# Editing a minibinder against cofilin-1-A-like from Gadus

Target sequence: MTSGVRVSAEASNCIESIKIRLNKEDPRDRFKALFFTINEGEIGVDSTLQIKDVDGEDQDAYKVLKMKLQEYPACYVVYDCCYETKETEKNELIFIMWIPDHTKIKMKMLYASSKDSIKRALAACGIKHDWQINDTSDLLDQSAFLSKIGKGIIKLEGKDVKD

Starting minibinder sequence: GESSPRKQEKLERFENFFPKNGDDPAIFDAFKHALMRGISAAIPFFKSLLKILENSDDDADEDDKEERRELKKIFRDFLEFLKEEEAQ

Structure prediction before any mutation:
């Protein structure tokens, strides 16, 4: 039935953890982002961010996310994005397939062809946005990033947005 | 009608492009999995991969440029084959 790249047990545990902790955990211990890579036909978690890793006075999770993404020629990310409009505060899980245009073609093919495997593992997580990023400015430029999320955003990760 | 030899020939072009080392076998296994789910499900899978190939940055090294060009030809031909099969 199922073939292709598999999700490691550790990666599955991290996925379950981000799912469960959205509702019941100490906010500082909750995963803020999970970074997945493929090695020898297996999707594993390569690194994580917890809220405590990004809640310093001069830090924000979006800035840290951008810096970590530049370490990867390709990866998948599940990012728990917190943002505000005038009416409400929202926390939404964003799935990102990071395959910049400049990355080697076979690596882009590997991640694109394997996406369904990780998406099946994420099926119960309530992913609100499913993005493929080829032009890196679509994520690295805050204005472009916000336009992909929605309209009327006044704060991103607790920081007032420019404009 | 359409026979196994034509389909097998096109699959061999993919398999030859992804040799048995590194993560290349995982890519080809994903192709086979998409095809096993049916032609109608496979077409969008291969179309999305072709879009990635077509939008790739030309700043890649010379080996990547040649691979990208050859792979585009294989994907386009395979997609045309799949659409012909779906129409029948």
């Amino acid at each position: 039935m199922t073939s292709g790249v598999r999700v490691s047990a550790e990666a599955s545990n991290c996925i379950e953890s981000i799912k469960i902790r959205l509702n019941k955990e100490d906010p500082r211990d909750r995963f803020k982002a999970l970074f997945f890579t493929i090695n020898e036909g297996e999707i594993g978690v390569d690194s994580t961010l917890q809220i405590k890793d990004v809640d310093g006075e001069d830090q924000d999770a979006y800035k840290v996310l951008k810096m970590k993404l530049q370490e990867y020629p390709a990866c998948y990310v599940v990012y728990d994005c917190c943002y505000e409009t005038k009416e409400t505060e929202k926390n939404e899980l964003i799935f990102i397939m990071w395959i910049p245009d400049h990355t080697k073609i076979k690596m882009k093919m590997l991640y694109a062809s394997s996406k369904d495997s990780i998406k099946r593992a994420l099926a119960a997580c309530g992913i609100k946005h499913d993005w493929q990023i080829n032009d890196t400015s679509d994520l690295l430029d805050q204005s472009a990033f916000l336009s992909k999320i929605g309209k009327g955003i006044i704060k991103l990760e607790g920081k007032d947005v420019k404009d | 009608g359409e026979s196994s030899p034509r389909k097998q020939e096109k699959l061999e072009r993919f398999e030859n492009f992804f040799p048995k080392n590194g993560d290349d076998p995982a890519i080809f296994d994903a192709f086979k999995h998409a095809l096993m789910r049916g032609i109608s499900a496979a077409i969008p899978f291969f179309k999305s991969l072709l879009k990635i190939l077509e939008n790739s940055d030309d700043d890649a090294d010379e080996d990547d440029k040649e691979e990208r060009r050859e792979l585009k030809k294989i994907f386009r031909d395979f997609l045309e084959f799949l659409k012909e099969e779906e129409a029948q």

All structures and binding outcomes described here were computed, and none was measured.

## Design 1: F45I

The starting sequence served as the first working design. Phe45, in its third helix, rested against Ser113 of the target, and this edit replaced it with isoleucine.

Swapping in F45I gave a far weaker predicted binder, and the edit was dropped. No reliable bound arrangement emerged, so there were no new contacts to examine. Isoleucine is hydrophobic but lacks a broad, flat ring, which may have been needed to cover the target helix or support the binder's own core.

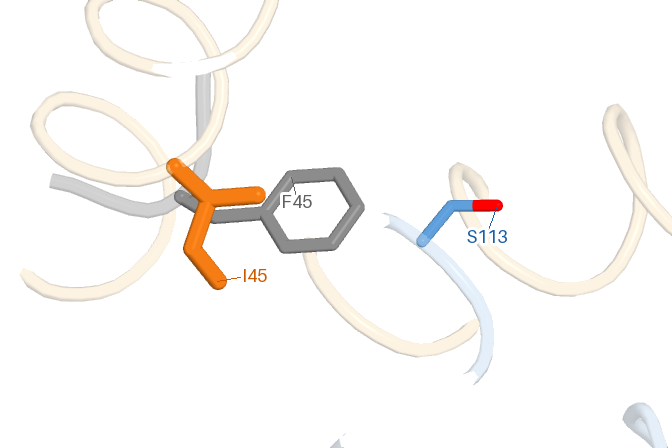
The F45I site beside target Ser113, with the old side chain in gray, the new one in orange and target residues in blue. In every panel, a dashed line is a polar contact in that particular model; the discussion ignores those that don't recur across predictions.

## Design 2: D57H

Binder Asp57 lay in the loop after the third helix and had no consistent contact with the target. It was changed to histidine.

The predicted interaction was essentially undisturbed by D57H, and the working design kept its aspartate. His57 only grazed target Asp101, while binder Phe17 lost a backbone hydrogen bond to target Lys106. Position 57 probably lay too far out for either side chain to contribute much.

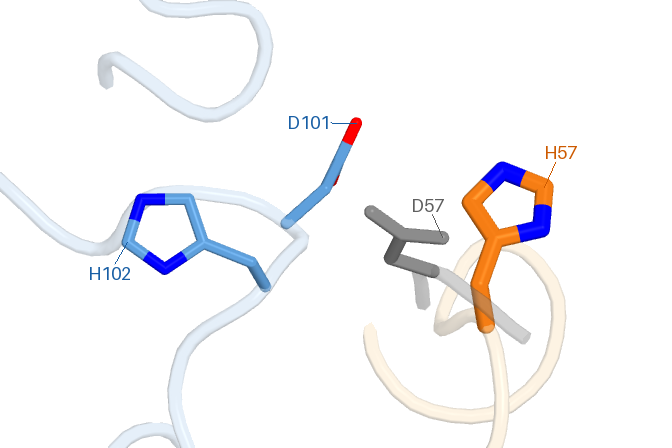
The D57H edit with target Asp101 and His102.

## Design 3: N55H

Binder Asn55, earlier in the same loop, made only glancing contact with target Asp101. It was replaced with histidine.

Computed against the working design, N55H came out positive for binding and was carried forward. His55 still only brushed Asp101, and binder Ser56 lost its hydrogen bond to target Lys108, so the contacts did not explain the gain. Histidine can donate a hydrogen bond and sometimes carries a positive charge, which might suit an acidic neighbor.

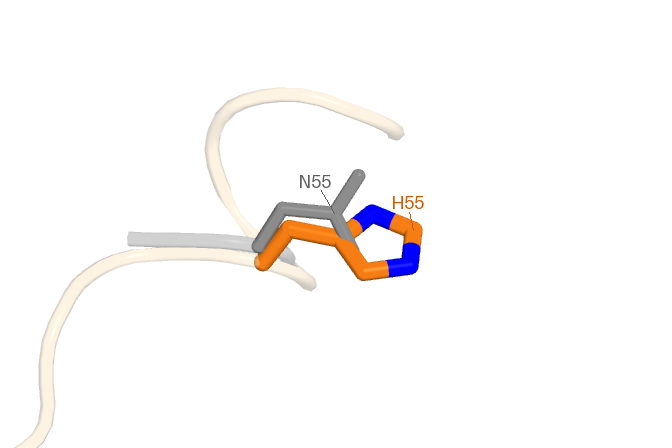
The N55H edit, with no target residue near enough to be drawn.

## Design 4: D29L

Asp29, in the binder's second helix, lightly touched Ser3 and Gly4 near the target's N-terminus. The edit substituted leucine.

The D29L variant was predicted to bind more weakly than the working design and was set aside. Leu29 came no closer to those residues, and binder Phe17 stopped resting against target Lys106. Serine and glycine offer mostly polar groups and exposed backbone, so leucine probably gave up hydrogen-bonding capacity without finding anywhere to bury itself.

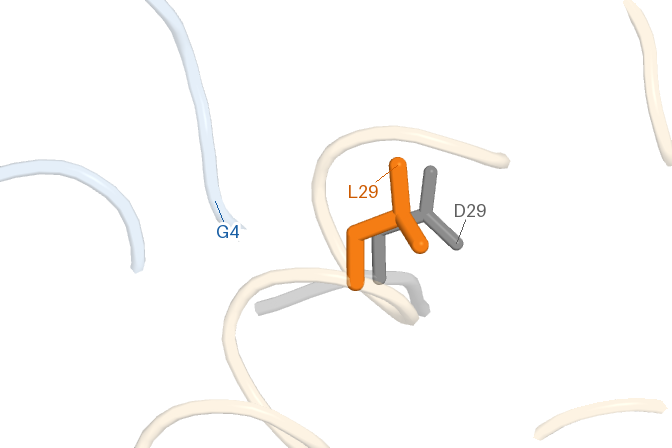
The D29L edit beside target Gly4.

## Design 5: E67R

Glu67, in the binder's fourth helix, lay against target Lys106 and formed a salt bridge with it. Arginine reversed the charge at this position.

With E67R swapped in, the binder ended up weaker in the prediction, so glutamate stayed. Arg67 placed a positive charge close to Lys106, and binder Phe17 lost its packing against that lysine. Exchanging an attraction for a repulsion was the likely cause.

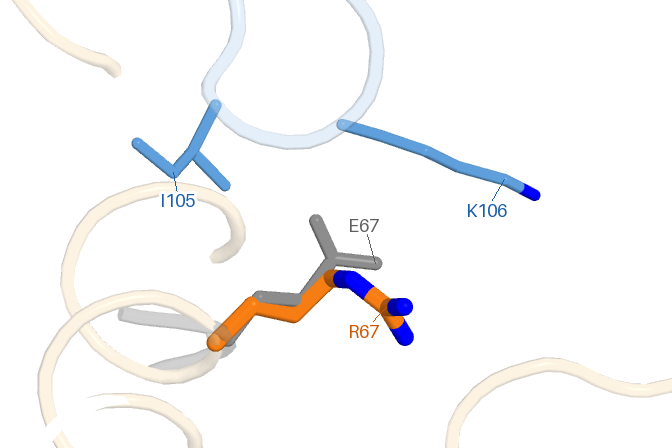
The E67R edit with target Ile105 and Lys106.

## Design 6: S56E

Since the adoption of His55, the binder's loop residue Ser56 had made no steady contact with the target. It was changed to glutamate.

S56E left the modelled interaction about as it was and was not retained. Glu56 found no lasting partner either. Binder His55 settled against target Asp101 and binder Leu71 against target Ile105, but these shifts brought no net benefit. The new carboxylate probably remained mostly in solvent.

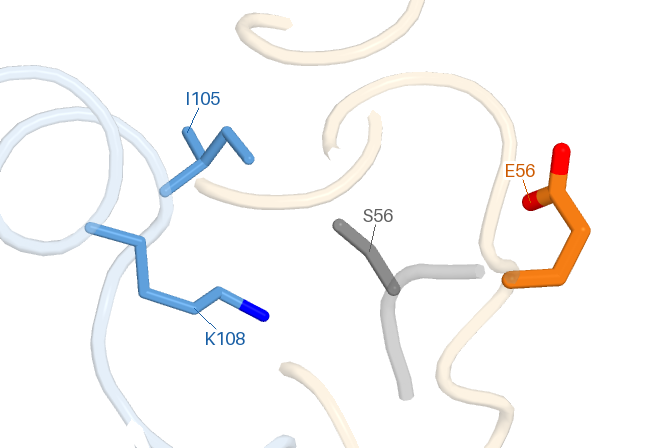
The S56E edit with target Ile105 and Lys108.

## Design 7: L49V

Leu49, in the binder's third helix, nestled against Met109, Ala112 and Ser113 on one face of a target helix. The edit shortened it to valine.

In the computed comparison with the working design, L49V was strongly negative for binding and was discarded. The variant could not be placed on the target with confidence. Valine has less reach than leucine and is less favorable in helices, so it may have left a gap in the middle of the hydrophobic contact.

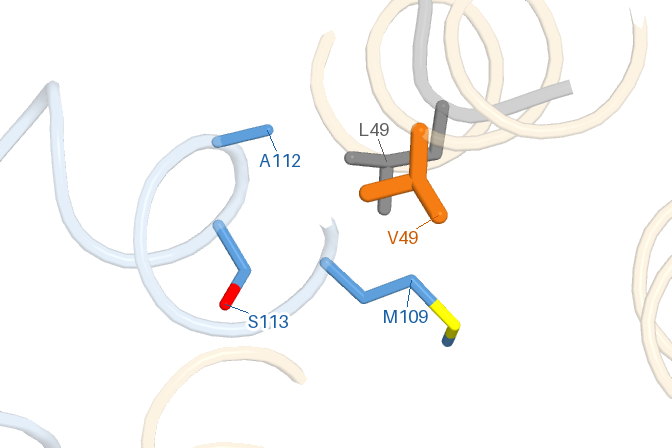
The L49V edit with target Met109, Ala112 and Ser113.

## Design 8: F18Q

Phe18, in the loop after the binder's first helix, leaned on target Lys106. It was replaced with glutamine.

The F18Q variant was a far weaker predicted binder than the working design, which kept its phenylalanine. No dependable model of the complex was obtained. An aromatic ring can cover the hydrocarbon portion of a lysine better than a polar amide can. The size of the loss suggested that Phe18 might also have helped hold the binder in shape.

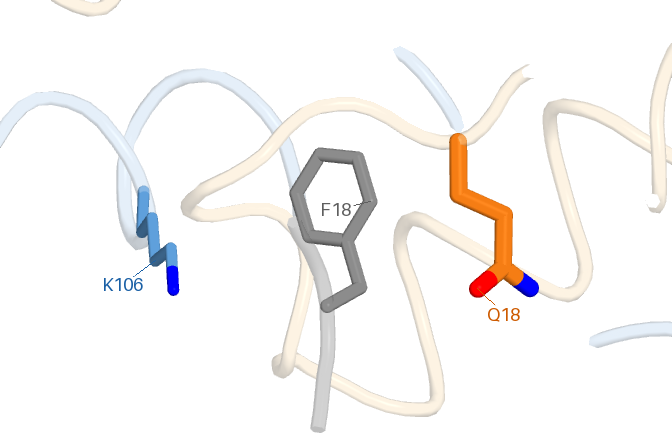
The F18Q variant laid onto the earlier design's pose, with target Lys106.

## Design 9: I27T

Ile27, in the binder's second helix, made hydrophobic contact with target Leu110. The edit introduced threonine, which is similarly branched but smaller and bears a hydroxyl group.

Swapping in I27T produced a stronger predicted binder, and it joined N55H in the working design. Thr27 lay against target Met109 instead of Leu110, and binder Ile52 also reached Met109. Binder Phe75 lost contact with that methionine, and binder Glu67 lost its salt bridge to target Lys106. The smaller side chain may have let the binder settle differently around Met109, although this mixture of gains and losses gave no firm explanation.

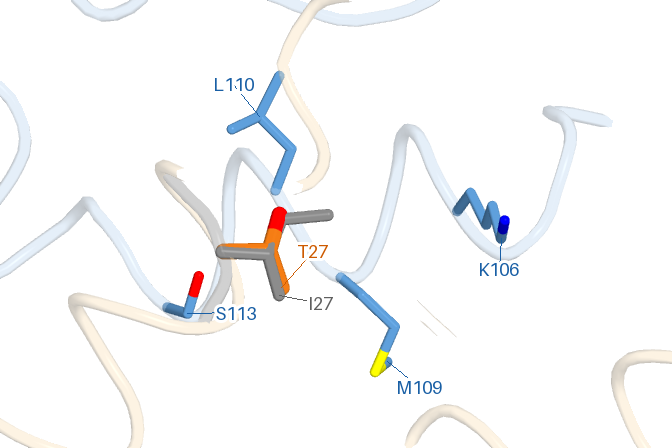
The I27T edit with target Lys106, Met109, Leu110 and Ser113.

## Design 10: I52V

Ile52, in the binder's third helix, now touched target Ile99, Lys108, Met109 and Gln132. Changing it to valine removed a single carbon.

The predicted interaction was undermined by I52V, and isoleucine was kept. Val52 preserved the contacts with Ile99, Lys108 and Met109 but no longer reached Gln132. The extra length of isoleucine probably filled the space between the target's helix and its neighboring segments more completely.

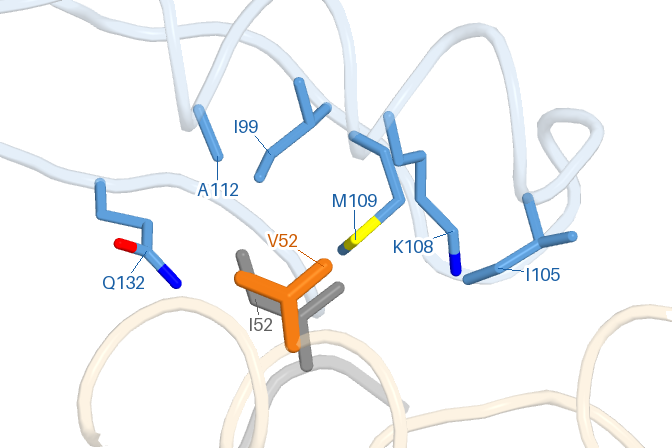
The I52V edit among target Ile99, Ile105, Lys108, Met109, Ala112 and Gln132.

## Design 11: D23F

Asp23, in the loop before the binder's second helix, hydrogen-bonded to the backbone of target Glu40 and Gly41 and touched target Leu110. It was changed to phenylalanine.

Computed against the working design, D23F was negative for binding and was not adopted. Phe23 lay against target Lys106 and Met109 instead. Binder Glu67 regained its salt bridge to Lys106, but binder Asp24 lost both its salt bridge and its packing there, and binder Phe17 lost its backbone hydrogen bond. The ring could not replace the aspartate's polar contacts and probably disrupted the groups around the lysine.

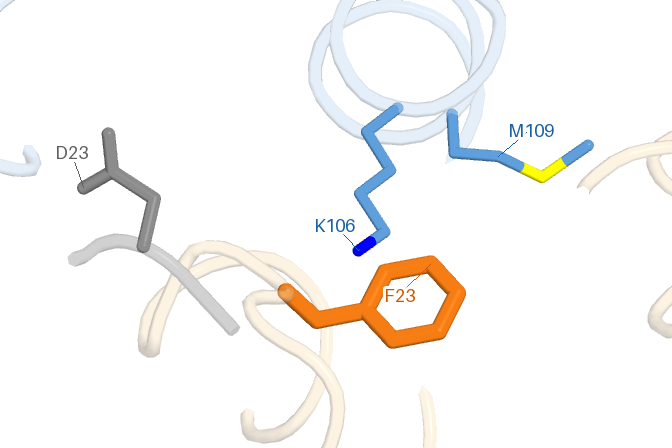
The D23F edit with target Lys106 and Met109, showing the old binder laid onto the new pose.

## Design 12: L71A

Leu71, in the binder's fourth helix, only skimmed target Met109. The edit trimmed it to alanine.

The L71A variant was modelled as a weaker binder than the working design, so leucine remained. Ala71 had no consistent target contact, and binder Asp24 no longer rested against target Lys106. Binder His33 gained contact with target Ser3, and the salt bridge from binder Glu67 to Lys106 returned, but these did not compensate. Leu71 may have mattered mainly by supporting neighboring side chains.

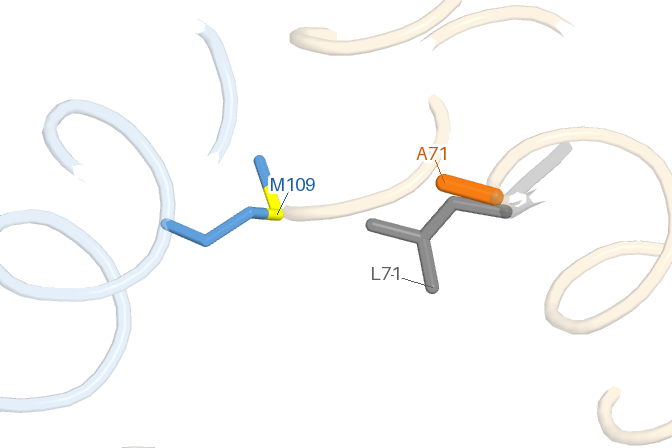
The L71A edit beside target Met109.

## Design 13: S56Q

In the working design, the binder's loop residue Ser56 now just grazed target Asp101. This time it was replaced with glutamine.

With S56Q swapped in, the binder was predicted to be weaker, and serine was retained. Gln56 found no steady partner. Binder Glu67 and Phe75 recovered their salt bridge to target Lys106 and contact with target Met109, respectively, while binder Phe17 and Asp23 lost their hydrogen bonds to the target. Neither long polar side chain tried at position 56 had engaged the target. The contacts did not show why only glutamine did harm, and the two had been tested in different working designs.

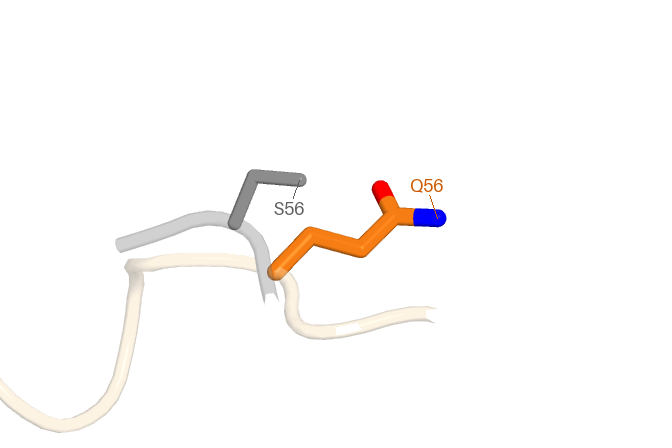
The S56Q edit, with no target residue within drawing range.

## Design 14: E67W

Glu67 of the binder's fourth helix still lay against target Lys106, though without a salt bridge in the working design. The edit substituted tryptophan.

E67W undermined the computed interaction and was dropped. Trp67 spread across target Ile105, Lys106 and Met109. Binder Asp23 formed a salt bridge with Lys106, binder Ser56 hydrogen-bonded to target Lys108, and binder Asp61 settled against target Lys104. However, Asp23 and binder Phe17 lost their earlier hydrogen bonds to the target. Both arginine and tryptophan added bulk and removed a negative charge beside Lys106, which suggested that an acidic side chain suited this site better than a broader contact did.

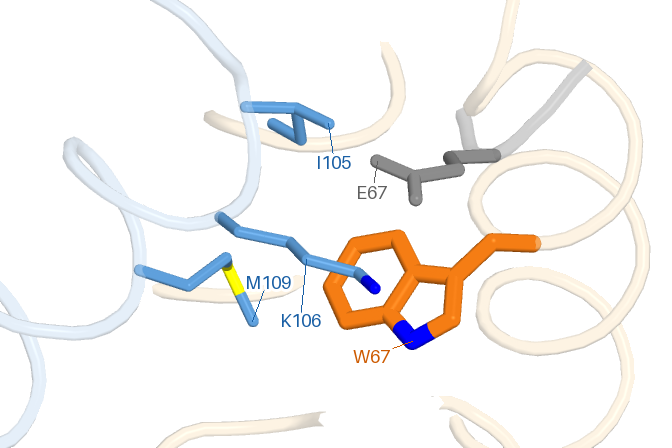
The E67W edit with target Ile105, Lys106 and Met109.

## Design 15: A30N

Ala30, in the binder's second helix, sat against target Ser113. It was changed to asparagine.

In the computed comparison with the working design, A30N was positive for binding and was kept. Asn30 lay against target Val5 and Ser113, hydrogen-bonding to the backbone of both and to the side chains of Ser113 and target Ser114. Nearby, binder Asp29 gained packing and a hydrogen bond with target Gly4, and binder His33 met target Ser3. Binder Phe17 and Asp23 lost their hydrogen bonds to the target, so those bonds were evidently dispensable here. Because an amide both donates and accepts hydrogen bonds, Asn30 probably helped by bridging the target's N-terminal segment and its helix.

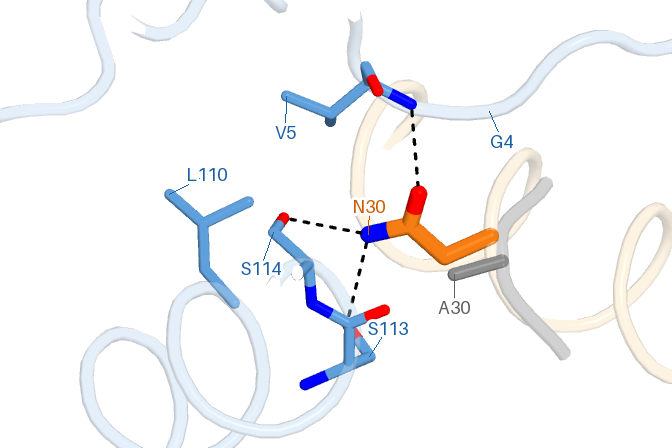
The A30N edit with target Gly4, Val5, Leu110, Ser113 and Ser114.

## The final design

The best design combined N55H, I27T and A30N. It was predicted to bind far better than the starting sequence, and its interface was modelled with confidence.

Final sequence: GESSPRKQEKLERFENFFPKNGDDPATFDNFKHALMRGISAAIPFFKSLLKILEHSDDDADEDDKEERRELKKIFRDFLEFLKEEEAQ

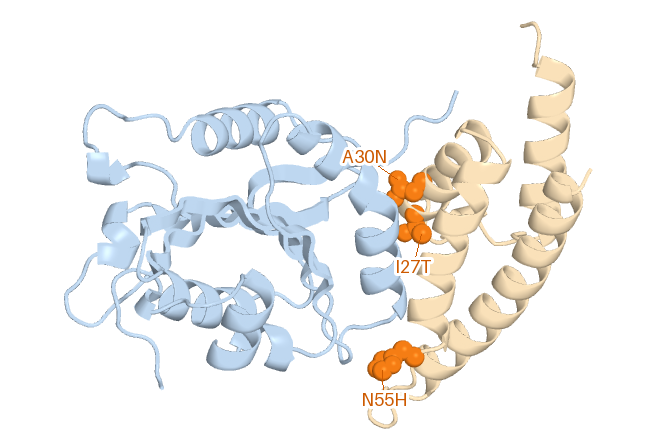
The final complex, with the target in pale blue, the binder in pale orange and the side chains that differ from the start as orange spheres.

## What this target wants from a binder

The predictions favored full-sized hydrophobic side chains against the target helix bearing Ile105, Met109, Ala112 and Ser113. Binder Phe45 and Leu49 were especially sensitive to replacement, and Ile52 was preferred to valine. Binder Leu53 and Phe75 also lined this surface but were not varied. Binder Phe18 and Leu71 were worth keeping even though neither was a prominent contact in the final model.

Beside this patch, the predictions favored compact polar residues on the binder: threonine at 27 against target Met109, asparagine at 30 between target Val5, Ser113 and Ser114, and aspartate rather than leucine at 29 beside target Gly4. Histidine was preferred at binder position 55 and hydrogen-bonded to target Asp101 in the final model.

The target's lysines were matched by acidic partners, with binder Asp24 and Glu67 at Lys106 and binder Asp61 at Lys104. Of these, only Glu67 was tested directly. The predictions argued against a positive charge at binder position 67, against bulky aromatic rings at 23 or 67, and against shrinking the central hydrophobic residues. The substitutions tried at binder loop positions 56 and 57 offered no predicted gain.